Client: The target is a PspA/IM30 family protein from Oxynema: MGLGDRISRLVRSNLNDWQNQKTDPQTEVDATLAELQSSVNRALEARRQLEGDLQEARGRGDRLQQAAKRALQQGDEPEARRILLEKRTYTQQAIALQTQLDRLAPTVERLQQQLARLEYQRSILHGSATAAQMDLTLEELKNNVAQIDAELEWLRSQL

The starting binder is a nanobody, numbered sequentially rather than by an antibody scheme: DVQLVESGGGLVQPGGSLRLSCAASGDIFYIRSMGWYRQAPGKQRELVATIRLSGSINYADSVKGRFTISRDNAKNTVYLQMNSLRPEDTAVYYCNANVILPSFATTDYWGQGTLVTVSS

The predicted pose of the binder on its target:
Amino acid sequence: MGLGDRISRLVRSNLNDWQNQKTDPQTEVDATLAELQSSVNRALEARRQLEGDLQEARGRGDRLQQAAKRALQQGDEPEARRILLEKRTYTQQAIALQTQLDRLAPTVERLQQQLARLEYQRSILHGSATAAQMDLTLEELKNNVAQIDAELEWLRSQL
Amino acid sequence: DVQLVESGGGLVQPGGSLRLSCAASGDIFYIRSMGWYRQAPGKQRELVATIRLSGSINYADSVKGRFTISRDNAKNTVYLQMNSLRPEDTAVYYCNANVILPSFATTDYWGQGTLVTVSS
């Protein structure tokens, strides 16, 4: 069960419970936002790890390029060839890492924006004076959930 | 879920060679590193070698110069070439992978192990 499915169920449950006045919608929104925050934090950590691995692979490739150049300057063509073959491995790894980062980073940025919107909507719910204010905030939450579901589905299809 | 399947263990004489392989499969977003650990009877599991996707490699001092780790990223497979084997290399060898799941959680997975016996 994905994050978007949980949020969608929460929004449906909160609307039904408000109509029947069975549950405090602020408490359920707070729990859902905590889960969303945790998921966003894990995605940010994954991005950071991929960025670190990419920089390491590029650095190794750059160092091997310079070592191959020095070997050629010393007239040691067999050594230069060996070094350049090793460099190609790191170049291919960097391309694969960049591809994964291209798939992940735009989605992570949009999830951060949606989290900030949901946190703002939660603060409005905590300060809401009328049921109409709550209804508008929950409708916007529902729309944000649909956007998150679409982006998570797209990300899964790229894996 | 995620599964690691080792192969290549067996019985070999001292000075001999073996090549272990381990393939990862399942619902994986990203495999950050793969590696090999070993556990001899009555001892703690110990690191043998790890390799990150970036290419960073780490070996235990006891195997440097004799063992070589490599990785085939297209197959999600790690290999351990073990040369100049000694009786003290006798152990169950476990594959390990540090994995980022589609939920973005990071966790370690372990294989069930493959036995390597070095004796005459």
């Amino acid at each position: 069960m994905g994050l978007g499915d949980r949020i969608s169920r929460l929004v449906r449950s909160n609307l039904n419970d408000w109509q029947n006045q069975k549950t405090d919608p602020q408490t359920e929104v707070d729990a859902t936002l905590a889960e969303l925050q945790s998921s966003v934090n894990r995605a940010l950590e994954a991005r950071r790890q991929l960025e670190g691995d990419l920089q390491e692979a590029r650095g190794r490739g750059d160092r091997l390029q310079q070592a191959a150049k020095r070997a050629l300057q010393q007239g040691d063509e067999p050594e230069a060839r060996r070094i350049l073959l090793e460099k190609r491995t790191y170049t291919q790894q960097a391309i694969a890492l960049q591809t994964q980062l291209d798939r992940l980073a735009p989605t992570v940025e949009r999830l951060q924006q949606q989290l900030a919107r949901l946190e703002y909507q939660r603060s409005i719910l905590h300060g809401s004076a009328t049921a109409a204010q709550m209804d508008l905030t929950l409708e916007e939450l529902k729309n944000n959930v649909a956007q998150i579901d679409a982006e998570l589905e797209w990300l899964r299809s790229q894996l | 879920d995620v599964q690691l399947v080792e192969s290549g263990g067996g019985l070999v004489q001292p000075g001999g060679s073996l090549r272990l392989s381990c393939a990862a499969s399942g619902d994986i977003f990203y495999i950050r590193s793969m590696g090999w650990y070993r556990q001899a009877p009555g001892k703690q599991r110990e690191l043998v070698a790890t390799i990150r996707l970036s290419g960073s490699i780490n070996y235990a001092d006891s195997v440097k110069g004799r063992f070589t780790i490599s990785r085939d990223n297209a197959k999600n497979t790690v290999y351990l070439q073990m040369n100049s084997l000694r009786p003290e290399d006798t152990a169950v060898y476990y594959c390990n992978a540090n994995v980022i799941l589609p939920s973005f959680a990071t966790t370690d997975y372990w294989g069930q192990g493959t036995l390597v016996t070095v004796s005459s």

Where does it sit?

Consultant: Against the target's helices, where exposed leucines lie among charged residues such as R42, D53 and E56. All structures and binding outcomes here are computed, not measured.

Client: Binder F29 rests on target L50 and L159, R32 meets target Q49 and pairs with D53, and L53 grazes target Q93 and L97. Do F29K, R32K and L53M reduce the hold?

Consultant: Yes, the predicted hold is reduced, so the start remains our reference. No reliable pose emerges; lysine may suit the leucine patch poorly.

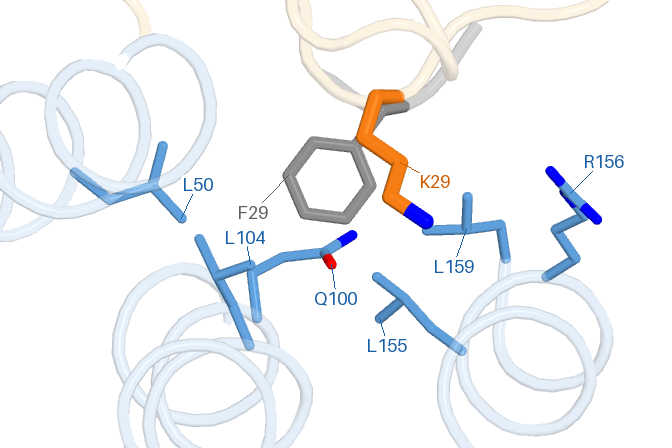
F29K overlaid on the reference pose near target L50 and L159, with the old side chain gray, the new orange and target residues blue. Here and below, any dashes link polar atoms that lie close in one sampled model; the text counts only contacts that most of the models share.

Client: Binder S54 hydrogen-bonds to target E56. Is binding preserved, improved or reduced by S54V with R32S, which removes the salt bridge to target D53?

Consultant: Predicted binding improves, making this the reference. S32 only brushes target Q49, while V54 nestles against target D53, E56, A57 and Y90. Binder R52 switches its salt bridge from target E56 to D53. Broader packing may help, though neither change is isolated.

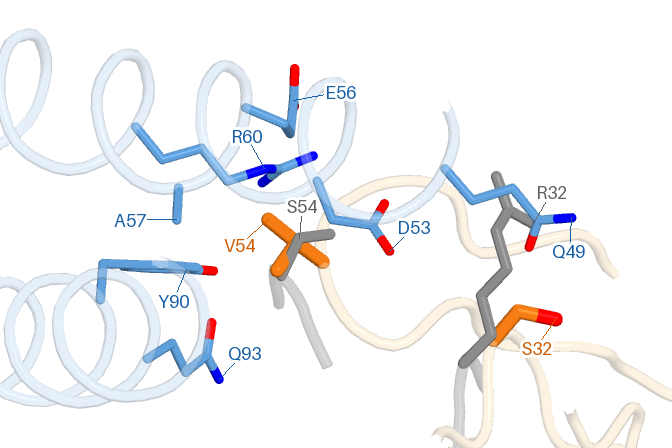
S54V and R32S beside target Q49, D53, E56, A57 and Y90.

Client: Binder F29 covers target L50 and L159, its backbone hydrogen-bonding to Q100. Is complex formation favored or disfavored by F29S?

Consultant: Strongly disfavored in the prediction, with no dependable placement. Serine keeps the backbone, so the loss probably reflects the missing ring, which shields the leucines from water.

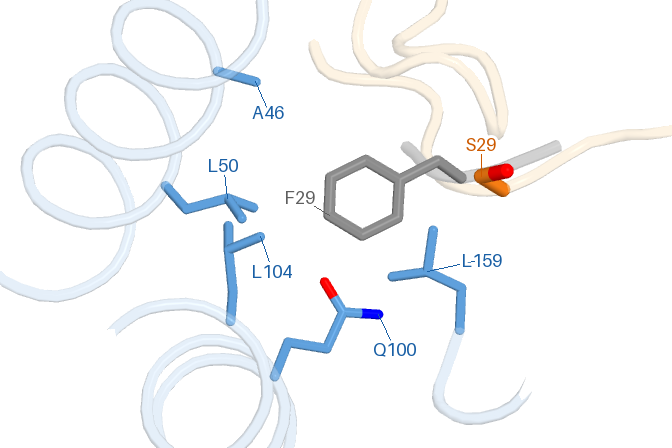
F29S near target L50, Q100 and L159.

Client: F29Y alters that same ring, and R52S removes the binder's pairing with target D53. Does this variant retain, exceed or fall short of the reference's binding?

Consultant: It is predicted to fall far short, and its position is uncertain. Burying a hydroxyl or losing the salt bridge could each be responsible.

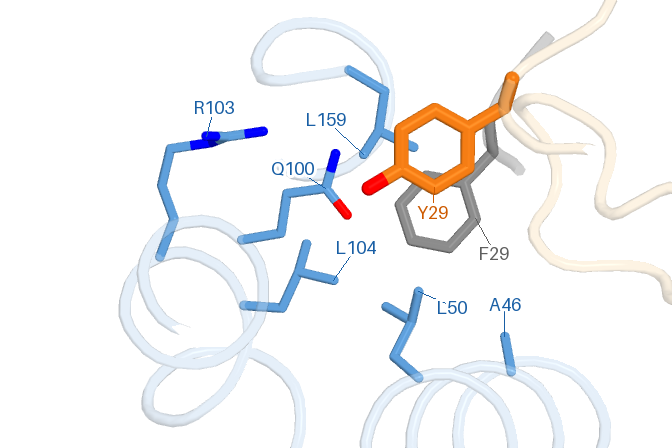
F29Y near target L50, L104 and L159.

Client: Binder S56 skims target R60, and I100 leans on target A46. Do S56G and I100P weaken or strengthen the grip?

Consultant: They greatly weaken the modelled grip, leaving no trustworthy contacts. Proline may distort CDR3, or glycine may loosen CDR2.

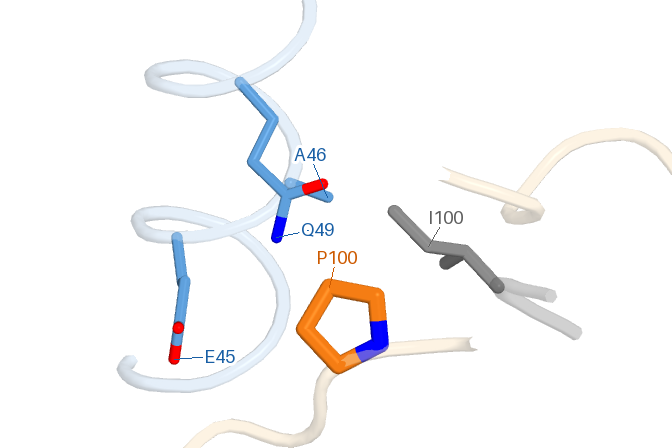
I100P overlaid on the reference pose near target E45, A46 and Q49.

Client: Binder V54 contacts target D53, E56, A57 and Y90, A105 grazes target R42, and T107 has no steady partner. How would V54S, A105F and T107Y change the interaction?

Consultant: They are expected to weaken it sharply. No clear pose explains why, though two added aromatics might disturb CDR3.

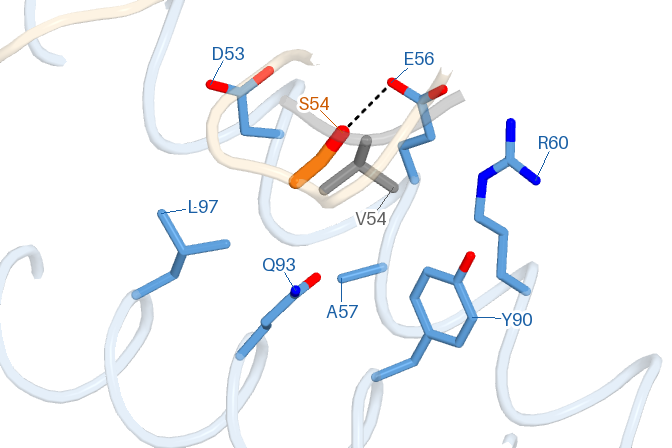
V54S beside target D53, E56, A57 and Y90.

Client: Binder L53, next to V54, now rests on target L97. Do L53P and V54M reduce the hold?

Consultant: Yes, the predicted hold drops steeply, without a settled pose. Proline could restrict the CDR2 turn, or methionine could be too long for valine's space.

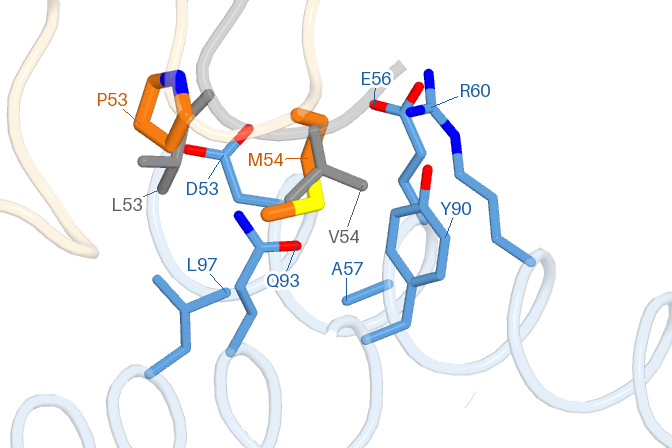
L53P and V54M near target E56, Y90 and L97.

Client: Binder G55 lightly touches target R60, beside V54's patch. Is binding preserved, improved or reduced following V54Y and G55D?

Consultant: Greatly reduced in the model, with the placement unresolved. Aspartate might seem a match for that arginine, but enlarging both residues may crowd the turn.

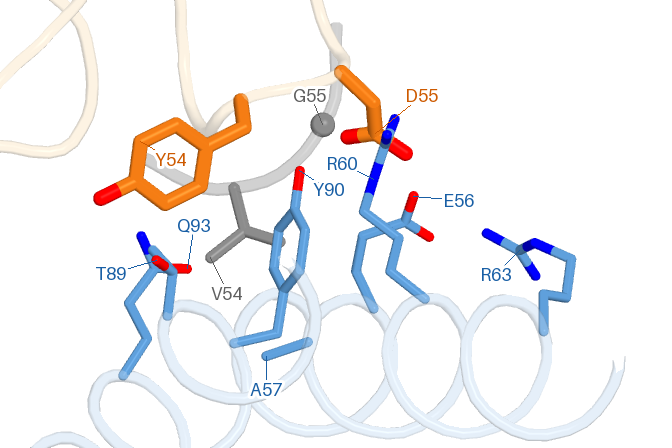
V54Y and G55D overlaid on the reference pose near target E56, R60 and Y90.

Client: Binder F104 lies among target R42, A43, L104 and L155. Is complex formation favored by F104G together with V54H, over by target A57?

Consultant: It is predicted to be heavily disfavored, and no convincing arrangement appears. Glycine would leave a largely nonpolar patch uncovered, though histidine may contribute.

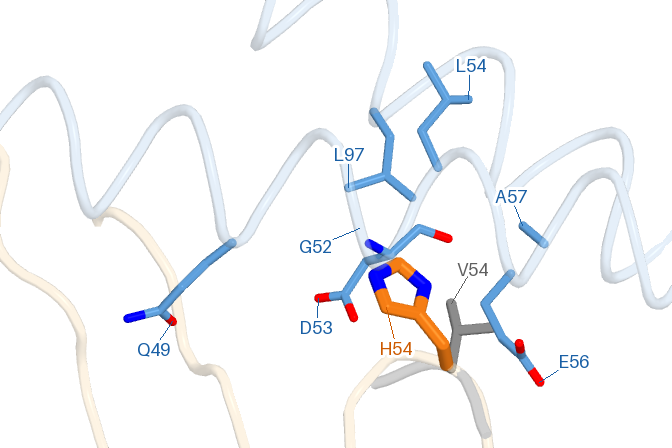
V54H overlaid on the reference pose near target D53, E56 and A57.

Client: Binder S103 just reaches target R42. Does S103D retain, exceed or fall short of the reference's binding?

Consultant: It retains about the same predicted binding, so the reference stays. D103 makes a backbone hydrogen bond with target R42, and binder F29 gains packing against target Q100. No salt bridge appears, which may explain why the charge adds little.

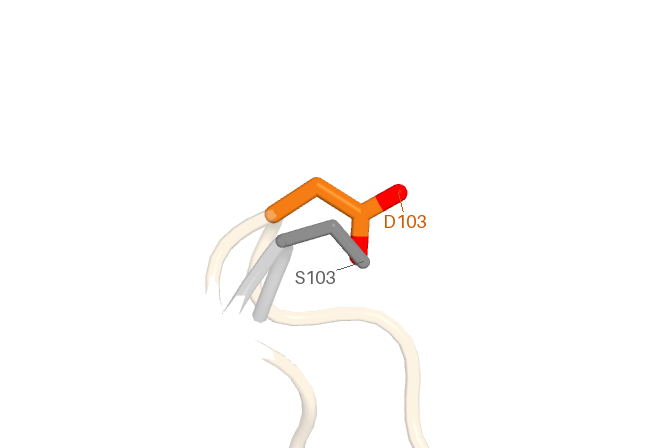
S103D, with no target residue close enough to draw.

Client: With binder G55 near target R60 and F104 against target L104 and L155, do G55R and F104Y weaken or strengthen the grip?

Consultant: They weaken the computed grip severely. Without a reliable pose, repulsion between arginines and a buried hydroxyl are both plausible causes.

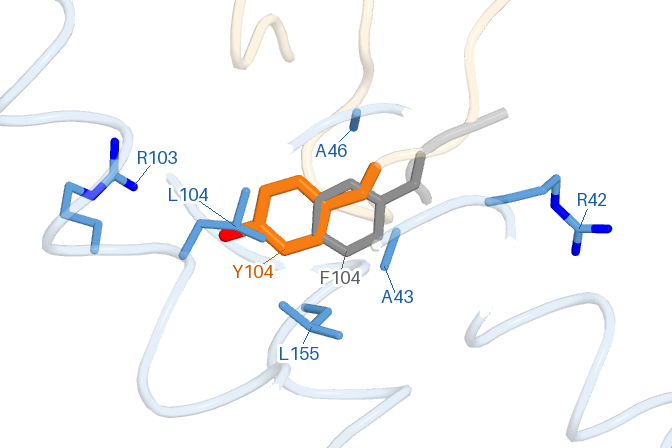
F104Y among target R42, A43, L104 and L155.

Client: Binder F104 and, faintly, A105 both touch target R42. How would F104I and A105E change the interaction?

Consultant: The predicted interaction is far weaker, its geometry uncertain. Branched isoleucine may be a poor replacement for a flat ring, although glutamate's effect cannot be separated.

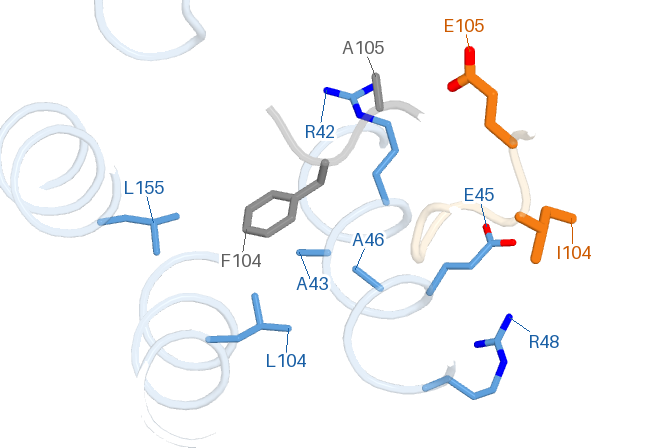
F104I and A105E overlaid on the reference pose near target R42, E45 and L155.

Client: Does L53G, removing the binder side chain that rests on target L97, reduce the hold?

Consultant: No, the predicted hold becomes firmer, and this becomes the reference. G53 only brushes target D53, while binder F29 gains packing against target Q100. That contact also appears with S103D without benefit, so contacts hardly explain the gain. Glycine may let the turn relax.

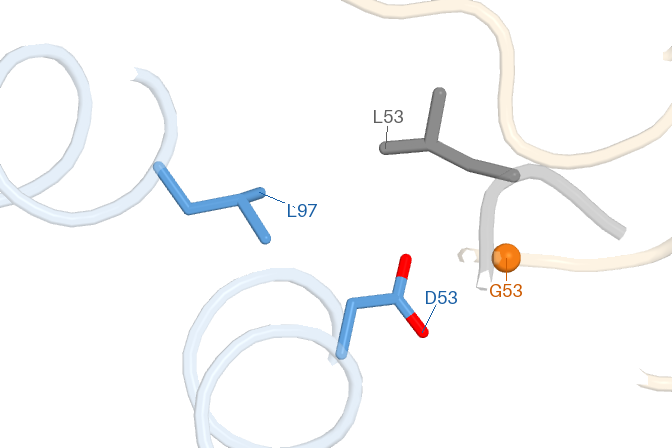
L53G near target D53 and L97.

Client: Binder F29 and F104 cover their leucine patches, while Y30 lies on target L50 and L97 and hydrogen-bonds to D53. Is binding preserved, improved or reduced following F29I, Y30L and F104L?

Consultant: Predicted binding is greatly reduced, with no credible pose. All three replacements are hydrophobic, suggesting that ring shape or tyrosine's hydrogen bond matters too.

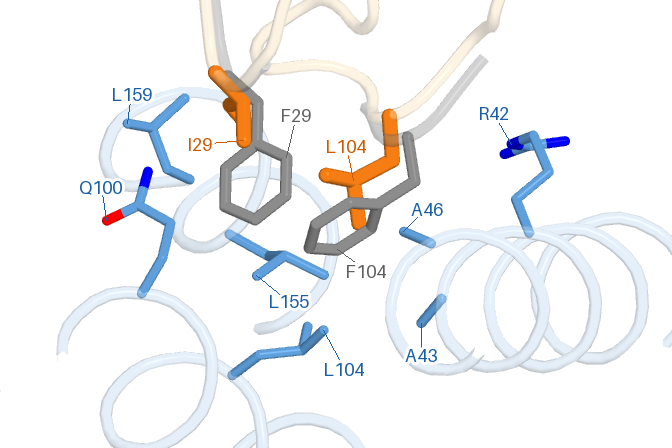
F104L and F29I overlaid on the reference pose near target A46, L104 and L159.

Client: Binder F29 contacts target L50, Q100 and L159, and P102 meets target R156 and L159. Is complex formation favored or disfavored by F29Y with P102T?

Consultant: Strongly disfavored, the model suggests, and the contacts are uncertain. Both variants containing F29Y fare badly, but losing proline's rigidity could also matter here.

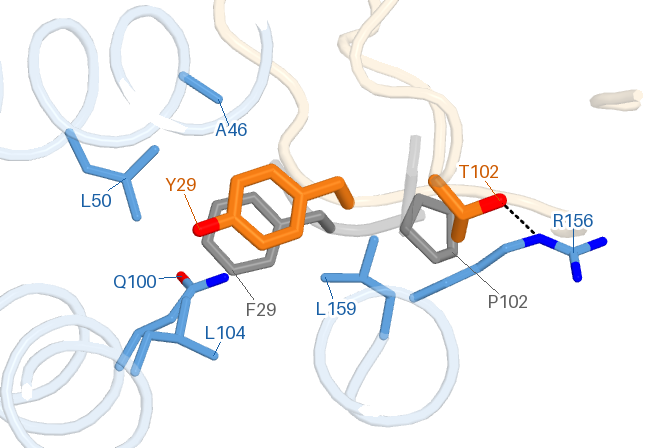
F29Y and P102T near target L50, R156 and L159.

Client: Binder V54 touches target D53, E56 and A57, and I100 touches target A46. Binder S103 meets target R156 and has a backbone hydrogen bond with R42. Does combining V54S, I100Y and S103N retain, exceed or fall short of the reference's binding?

Consultant: It exceeds it in the prediction and becomes the reference. S54 keeps valine's neighbors and hydrogen-bonds to target E56. Y100 keeps target A46, adding packing and a hydrogen bond with Q49, while N103 preserves the backbone bond. Binder S32 also settles against target Q49, and binder R52 pairs with target E56. This richer polar network probably helps, but no single change can take the credit.

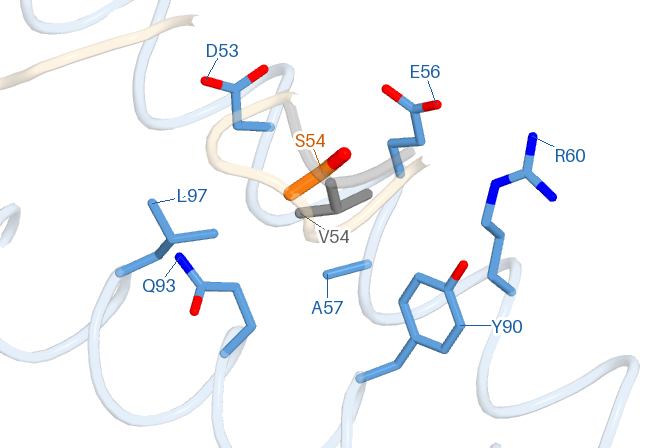
V54S beside target D53, E56, A57 and R60.

Client: Which design is best overall?

Consultant: That last variant, carrying R32S, L53G, I100Y and S103N, with position 54 back to serine: DVQLVESGGGLVQPGGSLRLSCAASGDIFYISSMGWYRQAPGKQRELVATIRGSGSINYADSVKGRFTISRDNAKNTVYLQMNSLRPEDTAVYYCNANVYLPNFATTDYWGQGTLVTVSS

Its predicted binding is far better than the start's, with moderate confidence in the interface.

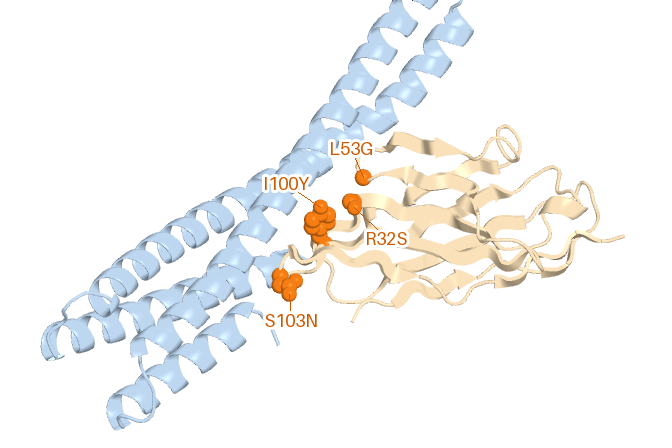
The final complex, target pale blue and binder pale orange, with side chains differing from the start as orange spheres.

Client: What does this target want from a binder?

Consultant: The predictions favor aromatic rings over its nonpolar surface: binder F29 on target L50 and L159, Y30 on target L50 and L97, and F104 on target A43, L104 and L155. Of these, only F29 is tested alone. Binder P102 adds cover on target L159.

Around that core, they favor polar partners: binder Y100 for target Q49, R52 and S54 for target E56, and a backbone bond from position 103 to target R42. Small residues suit binder positions 32, 53 and 54, with serine or valine workable at 54.

Avoid shrinking F29. Less certainly, since the changes come in combinations, the predictions argue against swapping the core rings for aliphatic chains, adding hydroxyls to the phenylalanines, putting bulk at binder 54 or charge at 55, and placing proline at 53 or 100.